The starting design is a 66-residue minibinder with three helices, and its target is Staphostatin B from Staphylococcus aureus. The modelling finds no reliable way to seat this design on the target, so there is no defined interface at the outset. Every structure and outcome described here is computed, and none comes from a measurement.

Target sequence: MYQLQFINLVYDTTKLTHLEQTNINLFIGNWSNHQLQKSICIRHGDDTSHNQYHILFIDTAHQRIKFSSIDNEEIIYILDYDDTQHILMQTSSKQGIGTSRPIVYERLV

Starting design: MDRRLRRRYRRKLREVFREFSEGGELYLTEEQFEQLLRLAREAVARGESERRFFRRVRRTFREMVA

Modelled complex:
Amino acid sequence: MYQLQFINLVYDTTKLTHLEQTNINLFIGNWSNHQLQKSICIRHGDDTSHNQYHILFIDTAHQRIKFSSIDNEEIIYILDYDDTQHILMQTSSKQGIGTSRPIVYERLV
Amino acid sequence: MDRRLRRRYRRKLREVFREFSEGGELYLTEEQFEQLLRLAREAVARGESERRFFRRVRRTFREMVA
């Protein structure tokens, strides 16, 4: 029984460089952690999407993005790109009061 | 915030953290822990009760590891 998280990333494309766009695209896809029975589905979204997450920061040097749900802005999600088959997700708080253990997600087809 | 109250909040923060870190799900650097103590001092200064403050901390930790 898998926990499914839908992440529709919302951002203003007119304000991003090509490199920043490419960095976001690294994370688009379906990913899972079989041990924890968690899956995430990361897609491009807009202001009409369900499960909207606003991109807060794009770190092209480290292939990392940070975003938060419009429903709970206190939790900051951090994605790191490892390779084409693996990404890592952590959470922190907006106030900087801790960081979750990284969860490794493997790409699904 | 006086020294006794700071020690009390420090102990209670470690208890709450342990509650959510038992399986290695939550990590707290020394810098982050000191930031958390600073938030506690600010909460006391603005009159937030101990109960309300720790309820907020528990909620945040719970959401971070959900």

Each round mutates the working design, meaning the best binder sequence up to that point, and is judged against it.

## Round 1: G24D and F61I

Together, G24D and F61I are predicted to be neutral. The first puts a negative charge in the binder's loop between helices 1 and 2, and the second trades an aromatic ring in helix 3 for a smaller, branched side chain. The binder has no reliable placement before or after, and the starting sequence remains the working design.

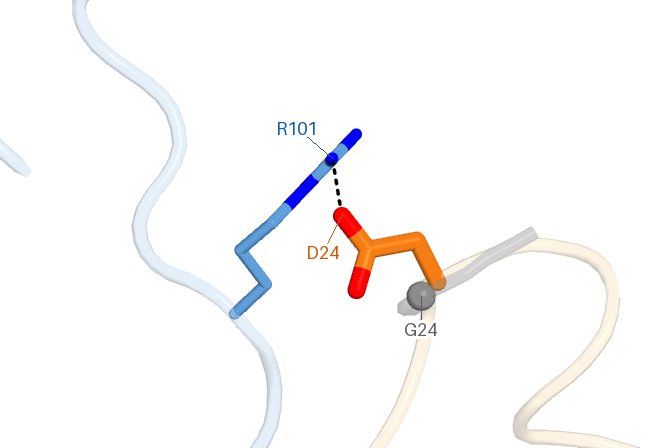
G24D is shown near target Arg101, with the old residue in gray, the new side chain in orange and the target in blue. Throughout, dashed lines are the polar contacts of just the one model drawn; the text goes by what most predictions agree on, which may be fewer bonds.

## Round 2: L26I

L26I leaves predicted binding as poor as before. Isoleucine keeps the size and hydrophobicity of this binder loop residue while moving its branch point next to the backbone. No defined interface emerges, and the mutation is set aside.

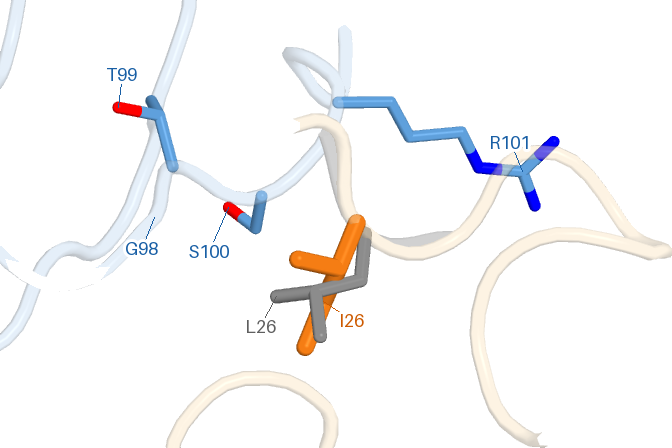
L26I is shown with target Gly98, Thr99, Ser100 and Arg101.

## Round 3: L26A

The predicted effect of L26A is neutral. Alanine cuts the same loop side chain down to a methyl group, but removing the bulk leaves the binder's position unresolved. The working design keeps Leu26.

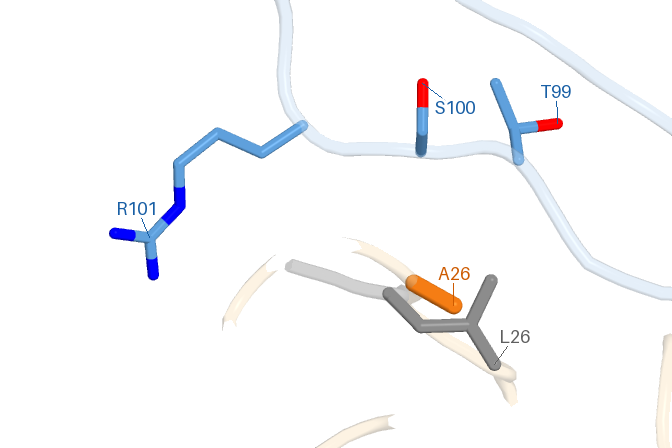
L26A is shown with target Thr99, Ser100 and Arg101.

## Round 4: G23E

With G23E, predicted affinity neither rises nor falls. Glutamate adds a negative charge to the binder's loop and allows fewer backbone conformations than glycine. The complex is still uncertain, and Gly23 stays.

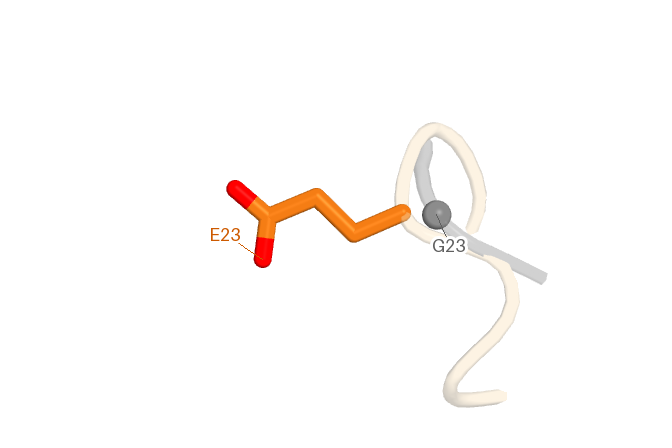
G23E is shown in close-up, with no target residue near enough to draw.

## Round 5: L26Q

The L26Q variant is predicted to bind no better than the working design and is dropped. Glutamine offers hydrogen bonding in place of a hydrophobic surface. Like isoleucine and alanine at this loop position, it is not enough to locate the binder on the target.

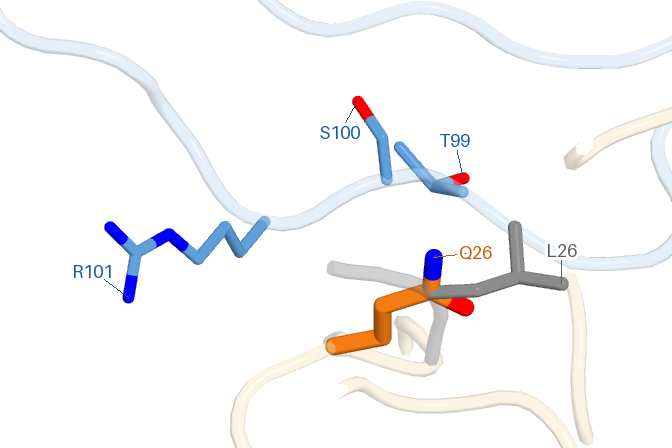
L26Q appears alongside target Thr99, Ser100 and Arg101.

## Round 6: V65Q and A66D

V65Q and A66D have a neutral predicted effect as a pair. They make the end of helix 3 and the binder's last residue more polar, adding an amide and an acid. No trustworthy contacts appear, and neither mutation is kept.

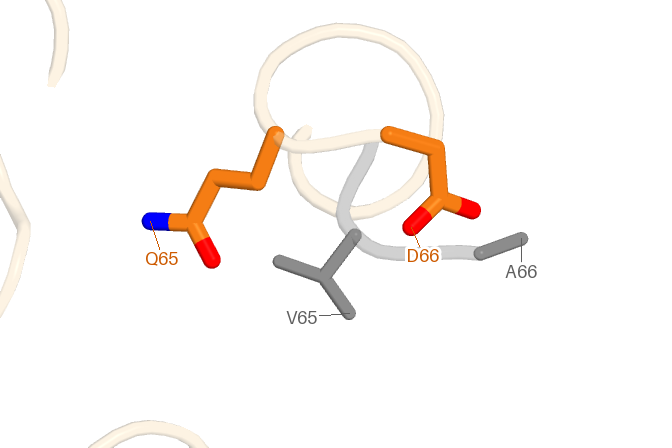
V65Q and A66D are shown with the old binder laid onto the new pose and no target residue close enough to draw.

## Round 7: L39Y

L39Y is predicted to be neutral. Tyrosine gives helix 2 of the binder a broad aromatic face and a hydroxyl group, but the model establishes no partner for either. The working design retains Leu39.

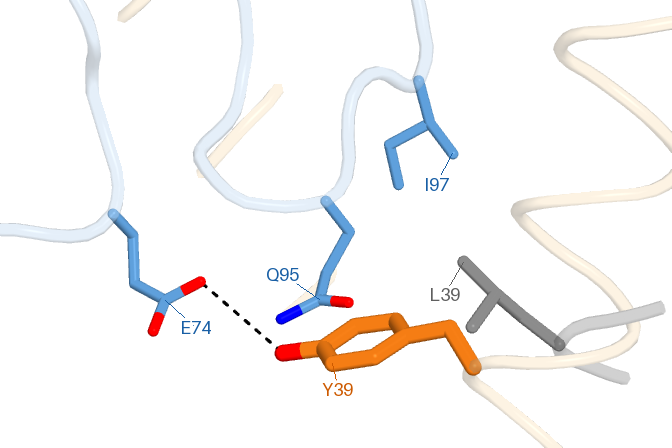
L39Y is shown with target Glu74, Gln95 and Ile97.

## Round 8: L39R and E63A

Combining L39R with E63A makes no difference to predicted binding. Adding arginine to helix 2 and removing glutamate from helix 3 both make an already arginine-rich binder more positive. Its placement remains in doubt, and the pair is discarded.

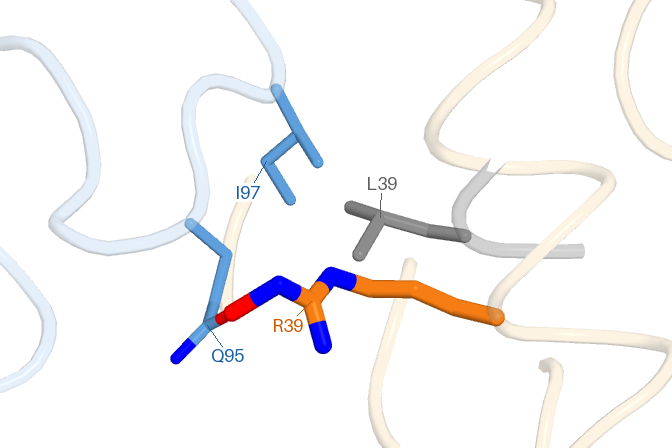
L39R is shown with target Gln95 and Ile97.

## Round 9: G24F

For G24F, the predicted effect is neutral. A large aromatic side chain replaces a flexible glycine in the binder's loop. As with the aspartate included in round 1, no dependable interface forms, so Gly24 stays.

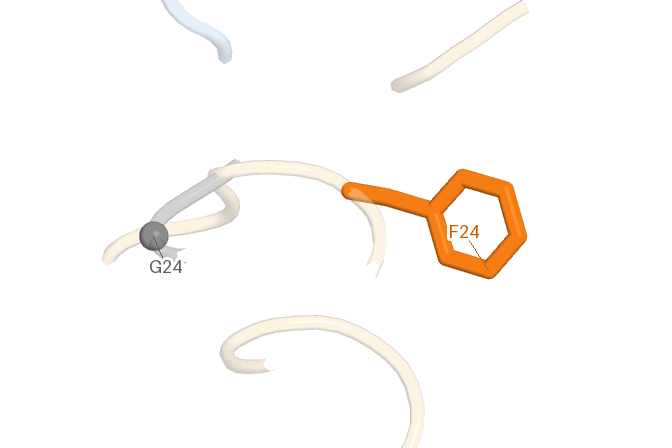
G24F is shown with the old binder superimposed on the new pose and no target residue within drawing range.

## Round 10: Y27H

Predicted affinity stays at the same low level with Y27H. Histidine keeps a ring at this binder loop position, though a smaller and more polar one. There are no reliable contacts to compare, and the mutation is not adopted.

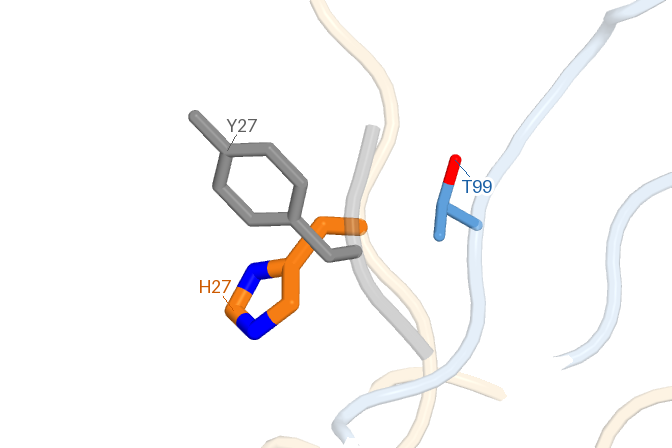
Y27H appears beside target Thr99.

## Round 11: K12A

K12A is predicted to be neither beneficial nor deleterious. It removes a positive charge from helix 1 and substitutes a residue that generally favors helices. The binder still lacks a settled site on the target, and Lys12 is retained.

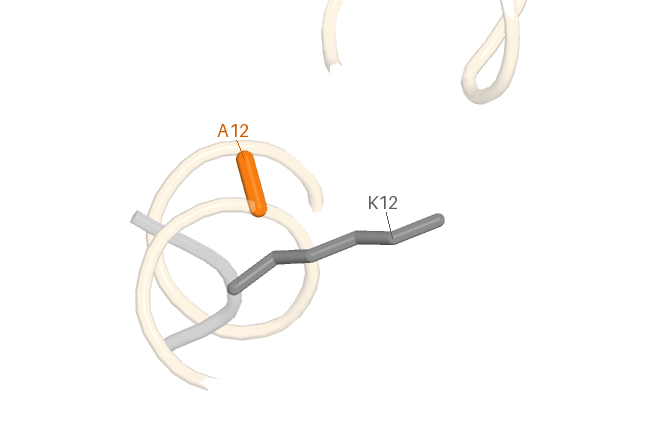
K12A is shown with the old binder overlaid on the new pose and no target residue near enough to include.

## Round 12: Q35H and M64W

The variant carrying Q35H and M64W is predicted to bind as poorly as the working design. Both mutations replace flexible side chains with rings, in binder helices 2 and 3 respectively. With the orientation unresolved, the fit of either ring cannot be judged, and neither is carried forward.

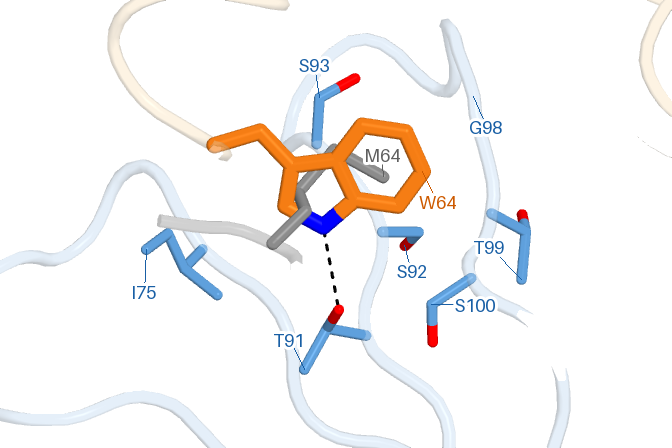
M64W is shown among target Ile75, Thr91, Ser92, Ser93, Gly98, Thr99 and Ser100.

## Round 13: Y27N

Y27N brings no change in predicted binding. Asparagine replaces the aromatic ring in the binder's loop with a short amide. It does no more than histidine to define a complex, so Tyr27 remains.

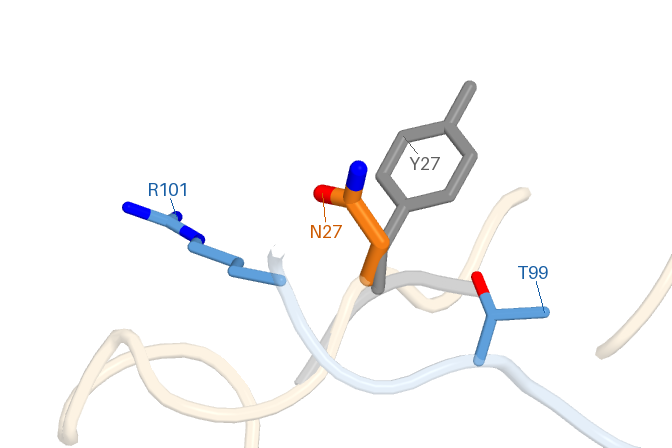
Y27N is shown with target Thr99 and Arg101.

## Round 14: R56K

R56K is predicted to be neutral. It preserves a positive charge in binder helix 3 while exchanging a guanidinium group for an amine, and the placement stays uncertain. The starting sequence is therefore still the working design. A tie between such poorly placed designs says little about whether a formed interface would tolerate the mutation.

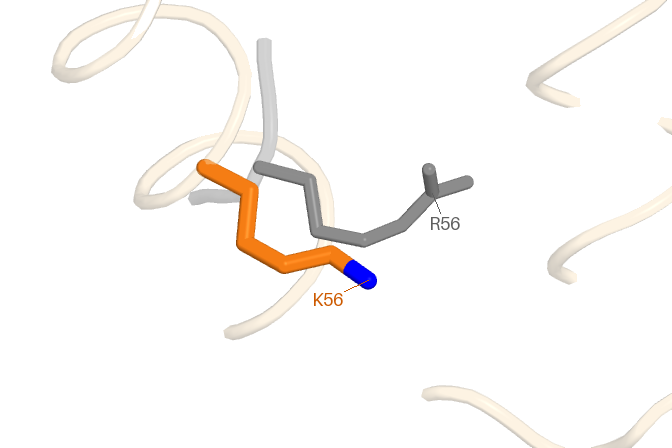
R56K is shown in close-up, with no target residue close enough to appear.

## Round 15: S21A and L26I

With S21A and L26I together, predicted affinity rises slightly, and this variant becomes the working design. The binder can now be placed on the target. Its loop residue Ile26 grazes target Thr99 and Ser100, while Ala21, in helix 1, makes no consistent contact with the target.

Because L26I alone is neutral in round 2, S21A appears to contribute, either by itself or in combination with the isoleucine. The contacts do not explain how. Alanine favors helices more than serine does, so one possibility is that it steadies helix 1 and the loop that follows.

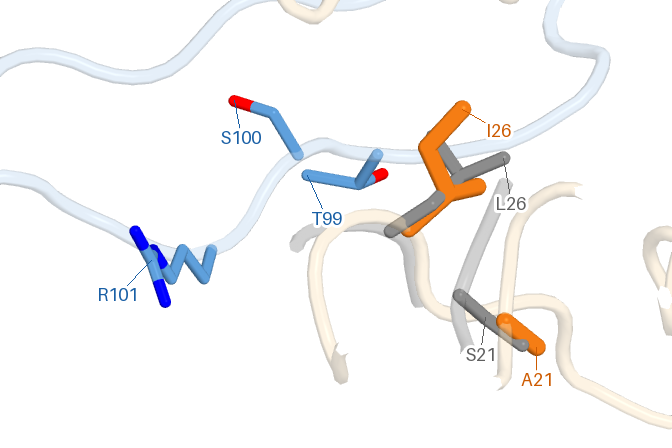
S21A and L26I are shown with target Thr99, Ser100 and Arg101.

## Round 16: L28F

The predicted effect of L28F is large and positive, and the mutation joins the working design. In the binder's loop, Leu28 makes only glancing contact with target Ile97 and Gly98, whereas Phe28 rests firmly against both. Glycine has no side chain to cover its backbone, so a flat ring can plausibly lie close to Gly98 while also meeting the hydrophobic side chain of Ile97.

Other binder residues engage as well. Ile26 now sits against target Gly98, and Gln32 in helix 2 contacts target Ile97 and hydrogen bonds to the Gly98 backbone. As the only mutation in this round, L28F accounts for the gain, probably by seating this whole part of the binder more closely around the target loop.

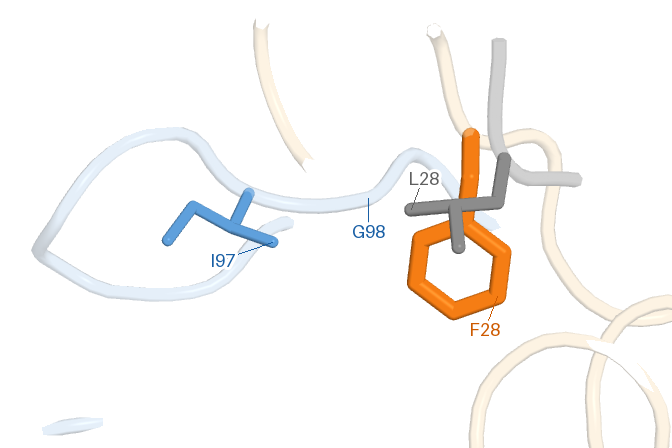
L28F is shown with target Ile97 and Gly98.

## Round 17: Q35H and E63T

The variant with Q35H and E63T is predicted to bind far worse and is rejected. In the working design, Gln35 of helix 2 lies against target Ile97, while Glu63 of helix 3 hydrogen bonds to target Asn72 and leans on target Ile75. After the mutations, the binder no longer has a reliable position at all.

Threonine may be too short to reach Asn72, and its branching near the backbone is less suited to a helix. Histidine may fit against Ile97 less readily than a flexible glutamine. Either or both could be responsible. Rounds 8 and 12 also alter these positions, but they cannot settle the question because they start with no defined interface to lose.

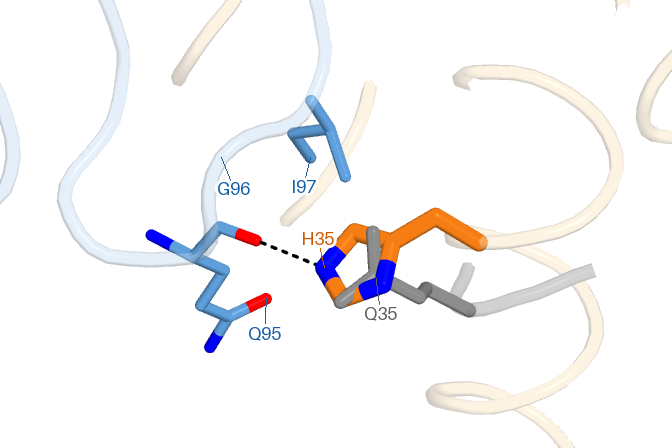
Q35H is shown with target Gln95, Gly96 and Ile97.

## Round 18: Q32D

Q32D is predicted to be slightly beneficial and is carried forward. In binder helix 2, Gln32 lies against target Ile97 and hydrogen bonds to the backbone of target Gly96 and Gly98. Asp32 keeps the Ile97 contact and a bond to Gly98 but gives up the bond to Gly96. Elsewhere, binder Met64 loses its packing against Gly98.

These losses do not account for an improvement. A short carboxylate side chain is a good acceptor for a backbone NH and has less freedom to lose on binding than glutamine, which might favor it here, but the difference is small and the explanation tentative.

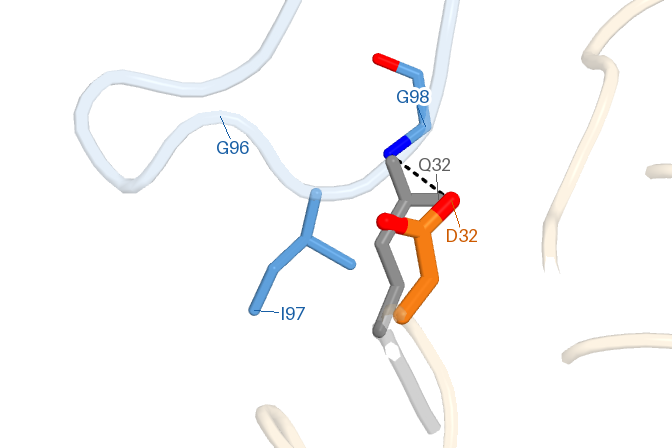
Q32D is shown with target Gly96, Ile97 and Gly98.

## Round 19: G24W and V65N

When G24W and V65N are introduced, predicted affinity falls sharply, and neither is kept. In the binder's loop, Gly24 hydrogen bonds through its backbone to target Arg101. Trp24 has no lasting target contact, and neighboring Gly23 also loses its backbone bond to Arg101. At the end of helix 3, Val65 only brushes target Ser100, and Asn65 makes similarly faint contact with Ser100 and Thr91.

Some contacts are gained: binder Glu25 packs against Arg101 and forms a salt bridge with it, and binder Met64 settles against target Thr99. They evidently do not compensate. A plausible reading is that tryptophan disfavors the loop shape that presents backbone groups to Arg101. A cost from asparagine, a poor helix former, cannot be excluded, since the mutations come together.

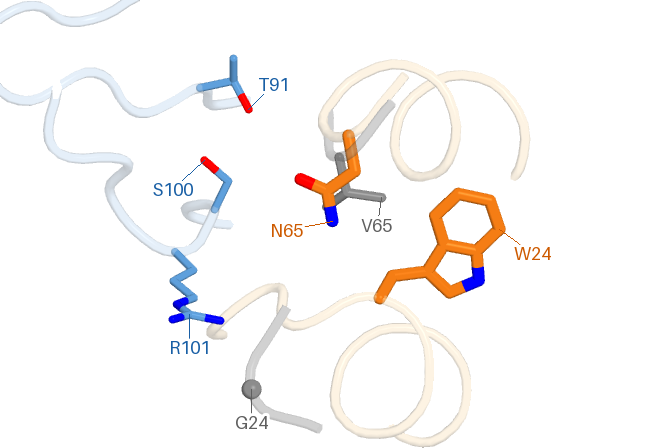
G24W and V65N are shown with target Thr91, Ser100 and Arg101.

## The final design

The best design overall comes from round 18 and carries S21A, L26I, L28F and Q32D. It is predicted to bind far better than the starting design, and its interface is modelled with confidence.

Final sequence: MDRRLRRRYRRKLREVFREFAEGGEIYFTEEDFEQLLRLAREAVARGESERRFFRRVRRTFREMVA

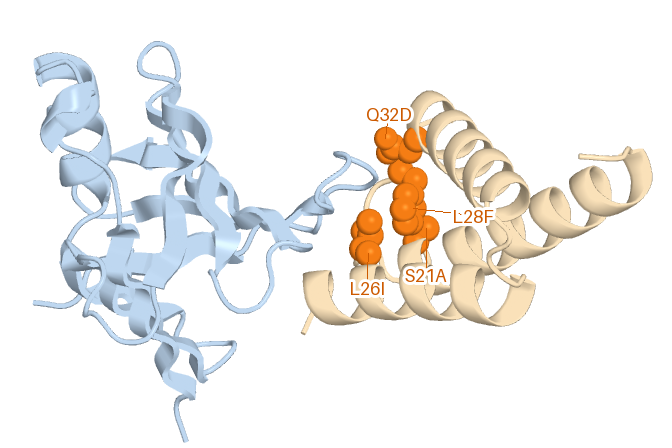
The whole final complex is shown with the target in pale blue, the binder in pale orange and the side chains that differ from the start as orange spheres.

## What the target wants from a binder

The predictions favor a binder that gathers around the target loop from Gln95 to Arg101, especially Ile97 and Gly98. The clearest preference is for the aromatic ring of phenylalanine over leucine at binder position 28, which joins the hydrophobic Ile26 in covering Gly98. Binder Asp32, Gln35, Leu36 and Phe61 surround Ile97, and Leu39 meets target Gln95. Position 32 suits a polar side chain that can bond to the Gly98 backbone, with aspartate slightly ahead of glutamine. Alanine at position 21, alongside Ile26, seems to help indirectly.

The binder's loop also works through its backbone. Glu25 and Tyr27 form main-chain hydrogen bonds with the backbone of target Arg101 and Thr99 respectively, and Gly23 and Gly24 bond to Arg101. Helix 3 covers the nearby target strands: Thr60 meets target Ser93, the long, flexible Met64 lies across Ile75, Thr91, Ser92 and Ser93, and Glu63 contacts Ile75 while reaching Asn72 in a loop. Support for these unchanged residues comes mainly from their modelled contacts, since none is mutated alone in a formed interface.

The predictions argue against histidine at position 35 combined with threonine at 63, and against tryptophan at 24 combined with asparagine at 65, even though the latter pair brings a new salt bridge. They favor keeping the glycines that face Arg101, a long polar side chain that reaches Asn72, and close aromatic and aliphatic packing around Ile97 and Gly98.